Side-chain recognition in a minibinder for MqsA

MqsA is a bacterial antitoxin and helix-turn-helix transcriptional regulator. The site considered here includes a strand whose edge is open to backbone pairing, flanked by charged side chains and a partly hydrophobic helix face.

Target sequence: MKCPECGHKMSIETKDITHTYKGKSTIIKNATGKYCSECDEFTFSLDEAQRVSDEMMAFNKSVNSSIVDPEYIVTVRKKLNLTQAEANKMFGGGPNAFSRYETGKALPPQSLVQLFQLLDRHPHLLQEIKNPPPNNTTSGGSLAYA

Starting binder, 77 residues: MKKRVIKNMVKYIEHFIETNEVLISMNTEDKLIPPYEDGKLRFTYEDFFKEDGDLLVIEVPISELEKVKKFLEEKLQ

Binder residues V22, I24 and M26 pair their backbones with target F44, F42 and D40, while the binder's second strand lays P34 and Y36 against the target helix running from L46 to M57. All structures and binding effects described here come from computation rather than measurement. Each round makes mutations in the current lead, the best binder so far.

Round 1. The predicted affinity conferred by E21V and I62V falls far below that of the starting design. Binder loop residue E21 forms a salt bridge with target K34 and a hydrogen bond to T43, and helical I62 rests against target L46. Valine cannot supply those polar bonds and is shorter than isoleucine. Either change may matter, but the variant cannot be placed reliably on the target.

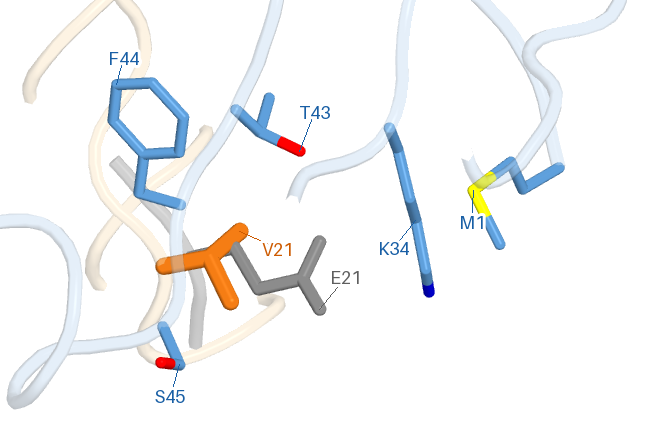
E21V near target K34, T43 and F44, with the old side chain gray, the new one orange and target residues blue. These views use one predicted model apiece and draw its polar contacts as dashes; the discussion ignores those that don't recur across predictions.

Round 2. Upon mutations E21P and I24K, the complex is predicted to form far less readily, and no dependable arrangement emerges. Binder I24, in the first strand, lies against target F42 and F44. Lysine would bring charge to this aromatic patch, while proline would remove the binder's E21 carboxylate and constrain the approach to the strand.

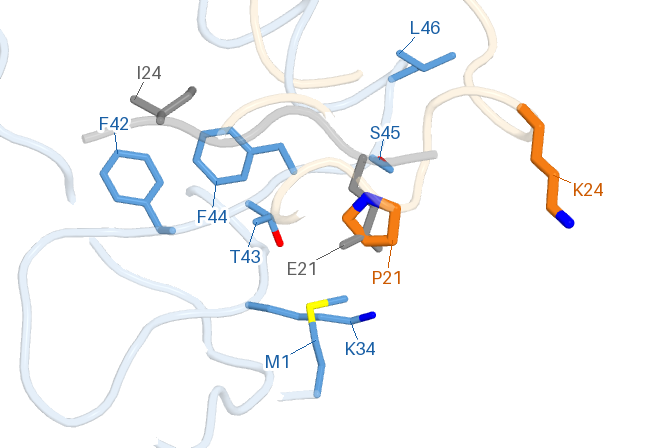
E21P and I24K laid onto the earlier pose, beside target K34, F42, T43 and F44.

Round 3. The variant carrying N20M and M26A is a far weaker predicted binder than the current lead. Of these binder loop residues, N20 only grazes target L46, whereas M26 nestles against target I17 and F42. Losing methionine's hydrophobic reach is a plausible cause, although the new contacts are uncertain.

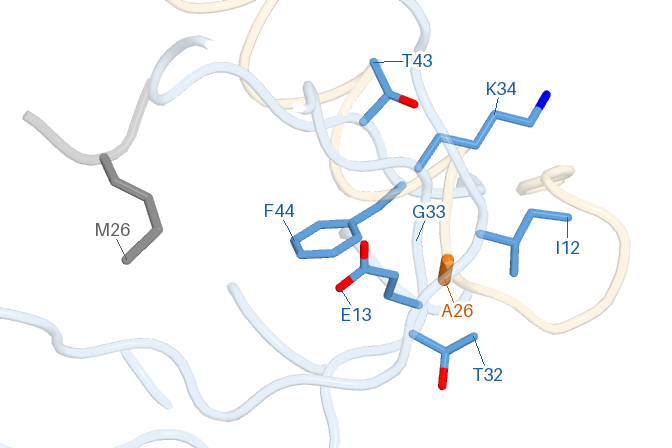
M26A laid onto the earlier pose, with target I12, K34, T43 and F44.

Round 4. The computed affinity conferred by E46S and F48P exceeds that of the current lead, and both mutations are carried forward. Neither loop position holds a steady contact with the target before or after, so the contacts do not explain the gain. Proline may favor a useful loop shape, but its effect cannot be separated from that of serine.

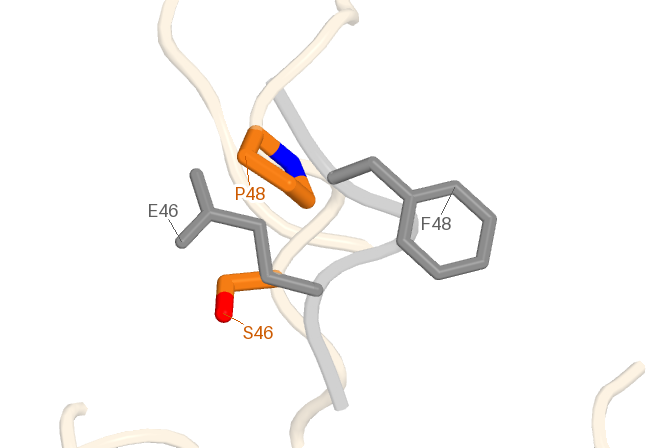
E46S and F48P, with no target residue close enough to be drawn.

Round 5. With Y36L and L55D, the modelled complex forms far less readily than with the current lead, and its geometry is unresolved. Binder Y36 spans target L46, A49 and Q50, a surface leucine may cover less well. Binder L55, in the fourth strand, has no lasting target contact, so any harm from aspartate there may act through the fold.

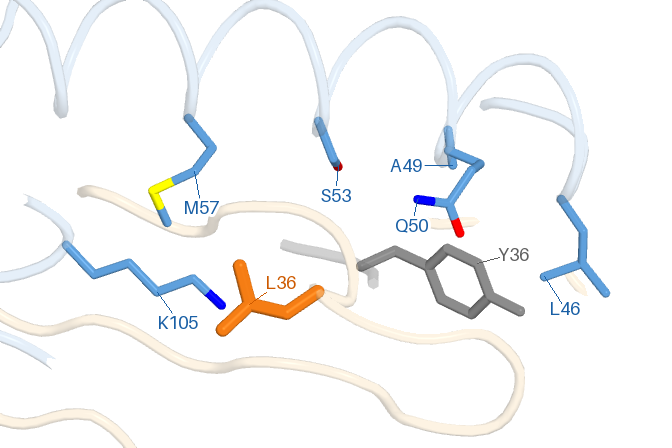
Y36L laid onto the earlier pose, beside target L46, A49, Q50 and S53.

Round 6. As a variant of the current lead, P34F with Y36H is expected to bind far more weakly. Binder P34 fits against target S53, M56 and M57, further along the helix that binder Y36 covers. Phenylalanine may crowd this junction, and histidine offers a smaller, more polar ring than tyrosine, but there is no trustworthy structure to test either idea.

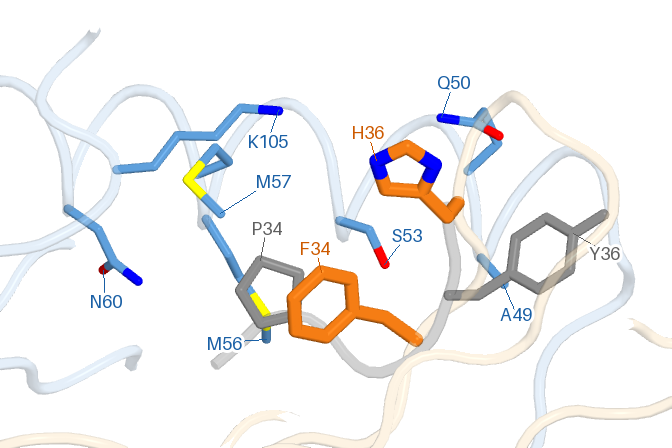
P34F and Y36H laid onto the earlier pose, facing target A49, Q50, S53, M56 and M57.

Round 7. The predicted affinity conferred by I24Y and S25T roughly equals that of the current lead, which is retained. Binder Y24 preserves the backbone pairing and the packing against target F42 and F44, and also reaches target A49, hydrogen bonding to its backbone. Binder T25 keeps the hydrogen bond to target E41 and adds packing. The strand appears to accept an aromatic ring here, though added contacts bring no clear advantage.

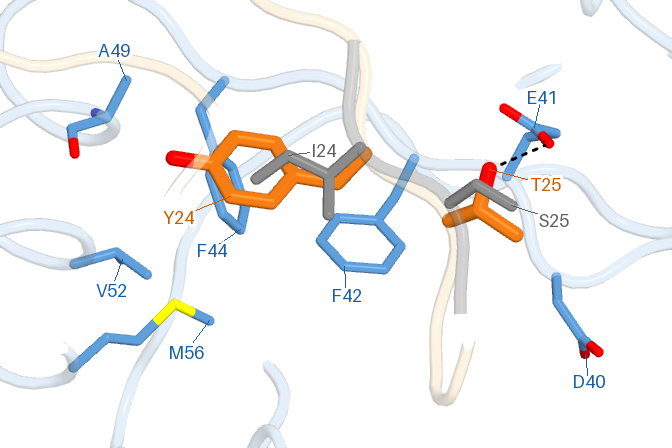
I24Y and S25T beside target E41, F42, F44 and A49.

Round 8. Upon Y36Q and D54N, the complex is computed to form far less readily, with no settled binding mode. Glutamine removes the ring that covers target L46, A49 and Q50. Asparagine neutralizes a binder loop residue that only brushes target K22 and L107 in this lead. Lost packing is a reasonable explanation, though the charge may also count.

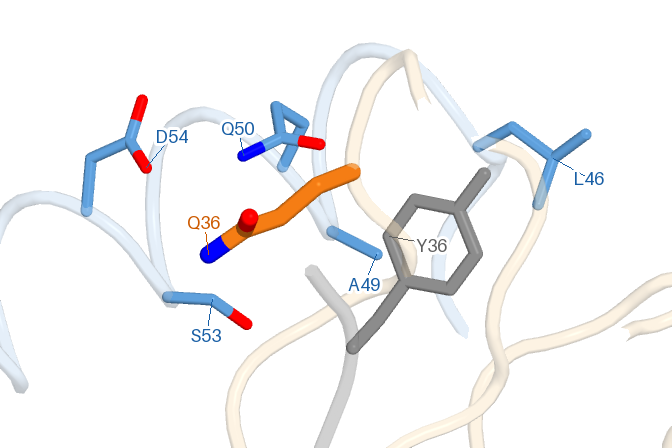
Y36Q laid onto the earlier pose, near target L46, A49, Q50 and S53.

Round 9. The V22F and Y36N variant is a far weaker predicted binder, and its placement is uncertain. In the current lead, binder V22 pairs with the backbone of target F44 and shares target A49 with binder Y36. Phenylalanine may overfill the space beside the helix, while asparagine may leave the neighboring surface uncovered.

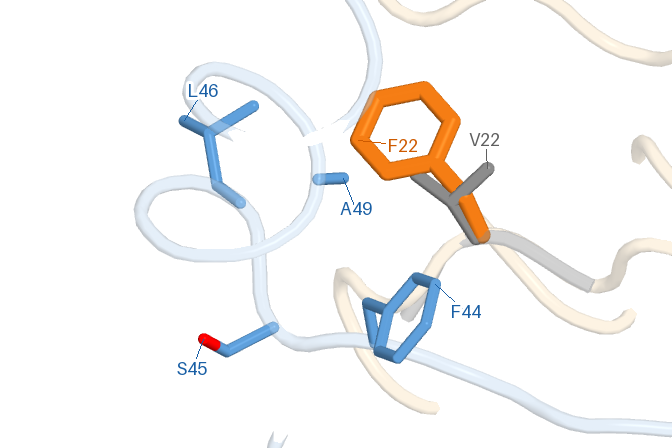
V22F beside target F44, S45, L46 and A49.

Round 10. The modelled affinity conferred by E37F and D54L trails far behind that of the current lead. Binder E37, in the second strand, forms a salt bridge with target K105, and binder D54 lies at the fringe of target K22. No reliable complex results, but replacing acids with hydrophobic groups near lysines probably sacrifices electrostatic attraction.

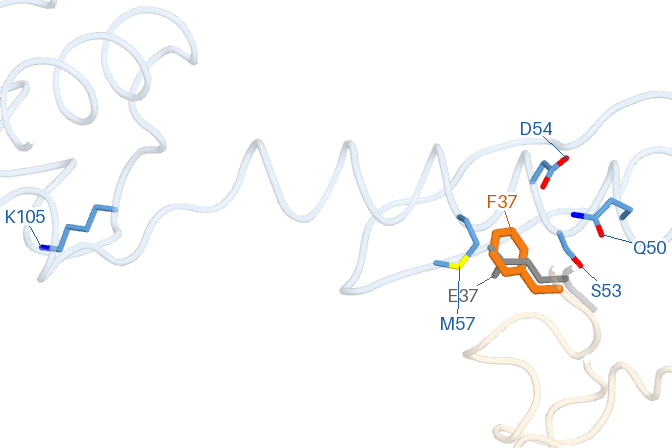
E37F with target Q50, S53, M57 and K105.

Round 11. Upon P34V and Y36T, the complex is predicted to form less readily. Binder V34 retains contact with target S53 but not M56 or M57, and binder T36 merely skims target Q50. The binder shifts, its Y12 gaining target P4 and E5 as its I24 loses packing against target F42. These short, branched side chains seem unable to preserve the fit along the helix.

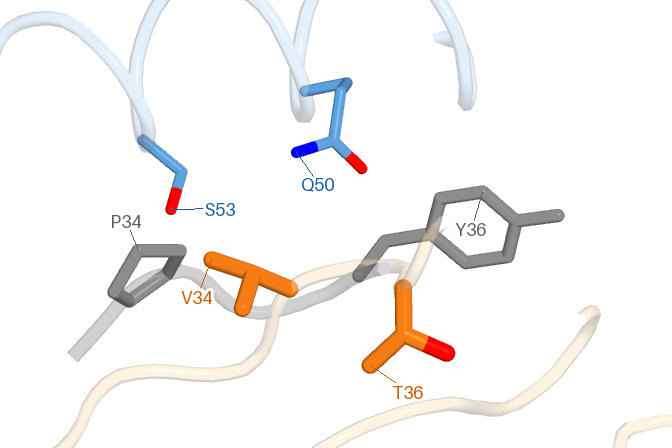
P34V and Y36T near target Q50 and S53, with the old binder laid onto the new pose.

Round 12. As a variant of the current lead, K11E with D54E is a far weaker computed binder, without a well-defined orientation. Binder K11, in the first helix, forms salt bridges with target E5 and E41, so reversing its charge probably turns attraction into repulsion. D54E preserves charge, but its extra length cannot be assumed harmless.

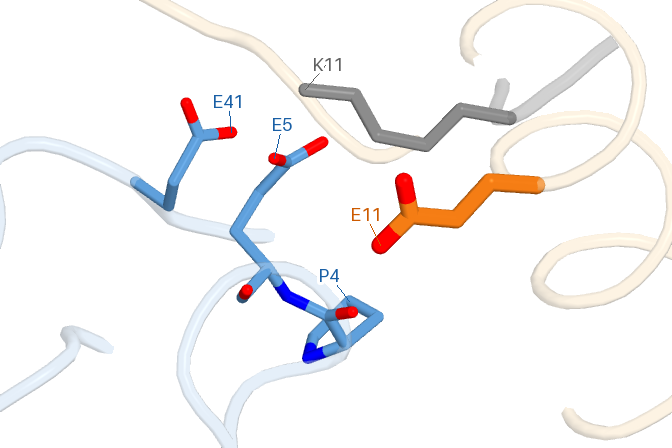
K11E beside target P4, E5 and E41.

Round 13. The predicted affinity conferred by P35M and R42W far exceeds that of the current lead, and both are carried forward. Where binder P35 meets only target S53, methionine extends across S53, M56 and M57. In the binder's third strand, R42 scarcely reaches target M57, whereas tryptophan lies against M57, R100 and K105. A flexible nonpolar chain suits the methionine patch, and an indole may suit the basic residues better than another positive charge. Elsewhere, binder S46 and the backbone of P48 gain hydrogen bonds to target K22, while binder S25 loses its bond to target E41. Neither mutation can be credited alone.

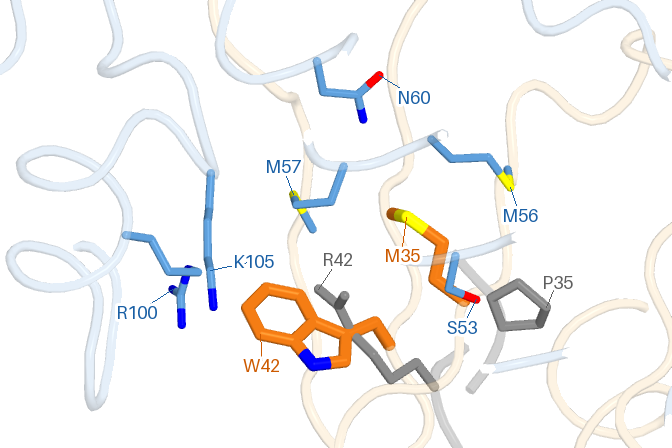
P35M and R42W against target S53, M56, M57, R100 and K105.

Round 14. With Y36L and D47W, the modelled complex forms less readily than with the new lead. Binder L36 keeps target A49 and Q50 but loses L46. Binder loop residue D47 has only a glancing contact with target K22, and tryptophan finds no steady partner. Neighboring P48 also loses its backbone bond to target K22, so both reduced helix coverage and a disturbed loop may contribute.

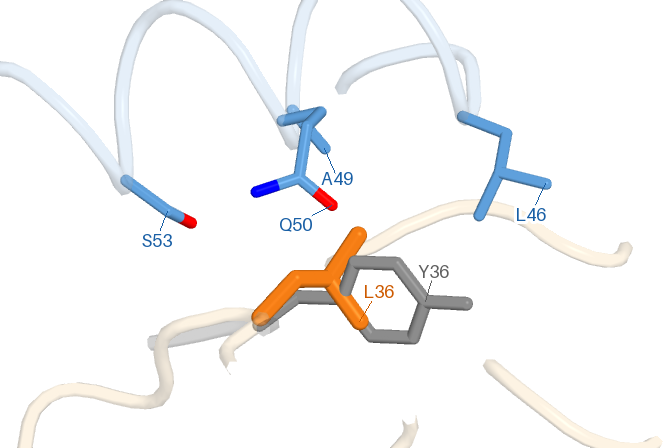
Y36L beside target L46, A49, Q50 and S53.

Round 15. The P48L and D54F variant is expected to be a far weaker binder. In the current lead, binder P48 pairs with the backbone of target K22 and G23. Binder D54 is now closely engaged, forming a salt bridge with target K22 and hydrogen bonds to target Y21 and the L107 backbone. Neither replacement maintains a target contact, suggesting that hydrophobic bulk cannot substitute for this polar network.

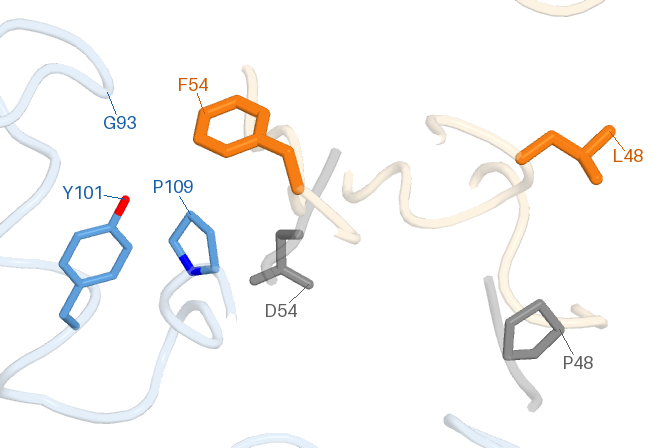
P48L and D54F with target G93, Y101 and P109, the old binder laid onto the new pose.

Round 16. The computed affinity conferred by Y36L and D54Y falls far short of that of the current lead. Binder L36 holds target L46 and A49 but loses Q50. Binder Y54 gives up the aspartate's network around target K22 and meets target M57 instead, as the binder changes position. The larger loss than in round 14, which shares Y36L, suggests that the aspartate matters.

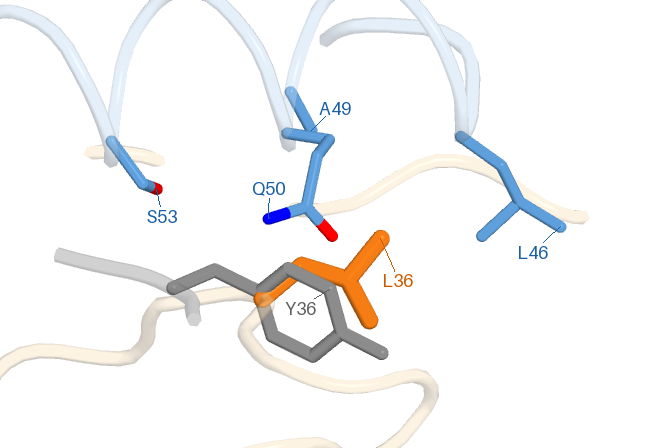
Y36L near target L46, A49, Q50 and S53.

Round 17. Upon I24A and K50R, the complex is predicted to form less readily. Binder A24 keeps its backbone bond to target F42, but its packing moves from target F44 to F42. In the binder loop, K50 lightly touches target K22 and G23, while arginine makes no persistent contact. The loss may reflect alanine's poorer coverage of the aromatic patch.

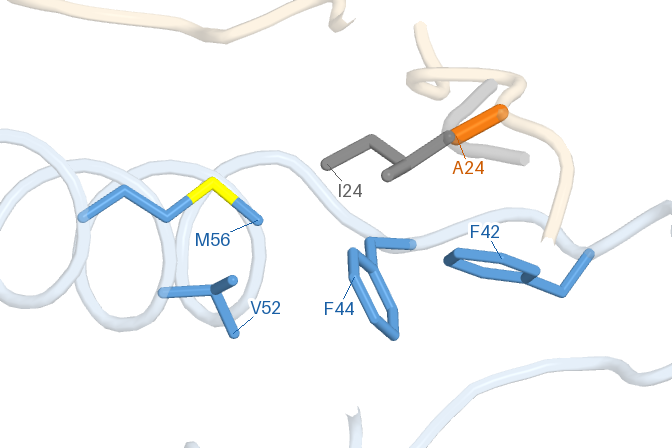
I24A beside target F42, F44, V52 and M56.

Round 18. As a variant of the current lead, M35E with D54F is a far weaker predicted binder, and no credible bound structure is obtained. Glutamate would place charge against target M56 and M57, while phenylalanine would remove the carboxylate facing target Y21 and K22. Each side chain appears mismatched to its surroundings.

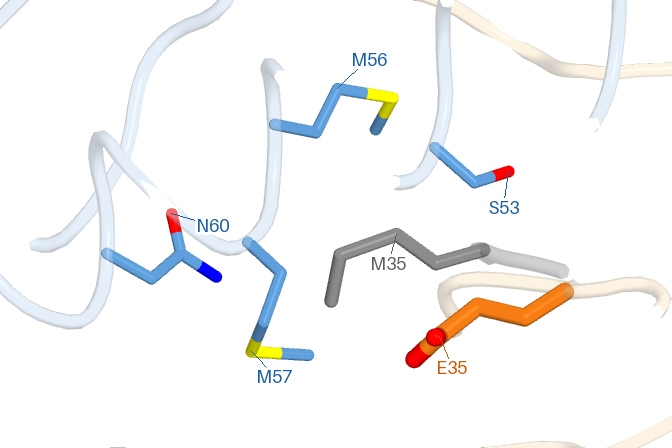
M35E with target S53, M56, M57 and N60.

Round 19. The modelled affinity conferred by E21Y and Y36A trails that of the current lead by a wide margin. Binder Y21 spreads over target M1, K34 and T43 through S45, but lacks glutamate's salt bridge and hydrogen bond. Binder A36 keeps target A49 and the backbone bond to S53 while losing L46 and Q50. The new packing apparently cannot repay these combined losses.

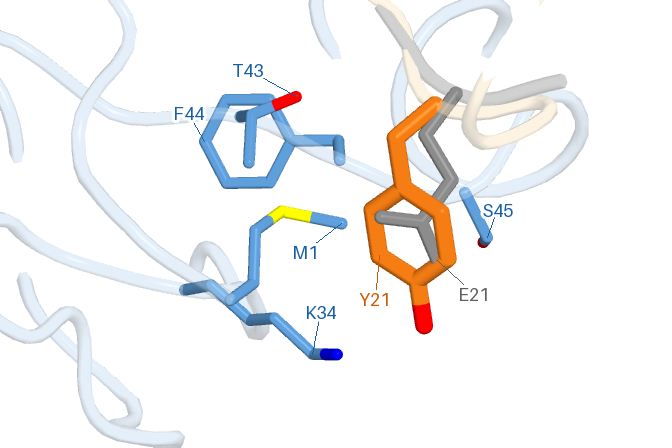
E21Y among target M1, K34, T43, F44 and S45.

The best design overall is the lead from round 13, carrying P35M, R42W, E46S and F48P. It is predicted to bind far better than the start, with a confidently modelled interface.

Final sequence: MKKRVIKNMVKYIEHFIETNEVLISMNTEDKLIPMYEDGKLWFTYSDPFKEDGDLLVIEVPISELEKVKKFLEEKLQ

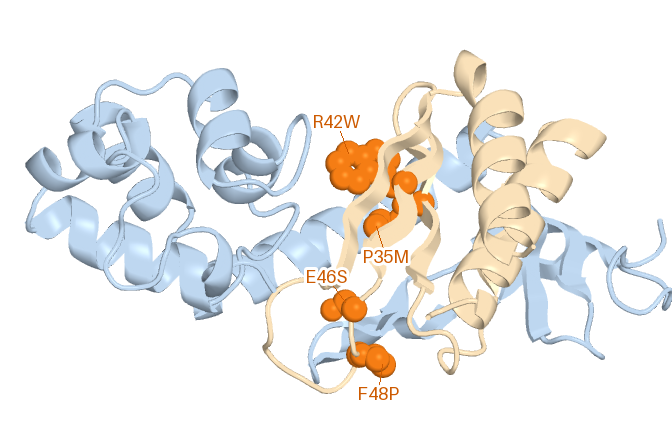
The whole final complex, with the target pale blue, the binder pale orange and side chains that differ from the start as orange spheres.

The predictions favor a binder that pairs residues 22, 24 and 26 with the target's exposed strand, using a compact valine at 22, isoleucine or tyrosine at 24 and methionine at 26. Against the target helix they favor binder M35 and Y36, with W42 bridging to target R100 and K105. Complementary charges surround this core: binder K11 faces target E41, binder E21 faces target K34, binder E37 faces target K105, and binder D54 faces target K22, which the binder's S46 and P48 also engage.

Because mutations come in pairs, these individual preferences remain inferences. The predictions disfavor removing or reversing those charges, placing charge on the hydrophobic patches at binder positions 24 and 35, adding bulk at 22 or 34, cutting 24 or 26 back to alanine, and exchanging Y36 for a smaller side chain.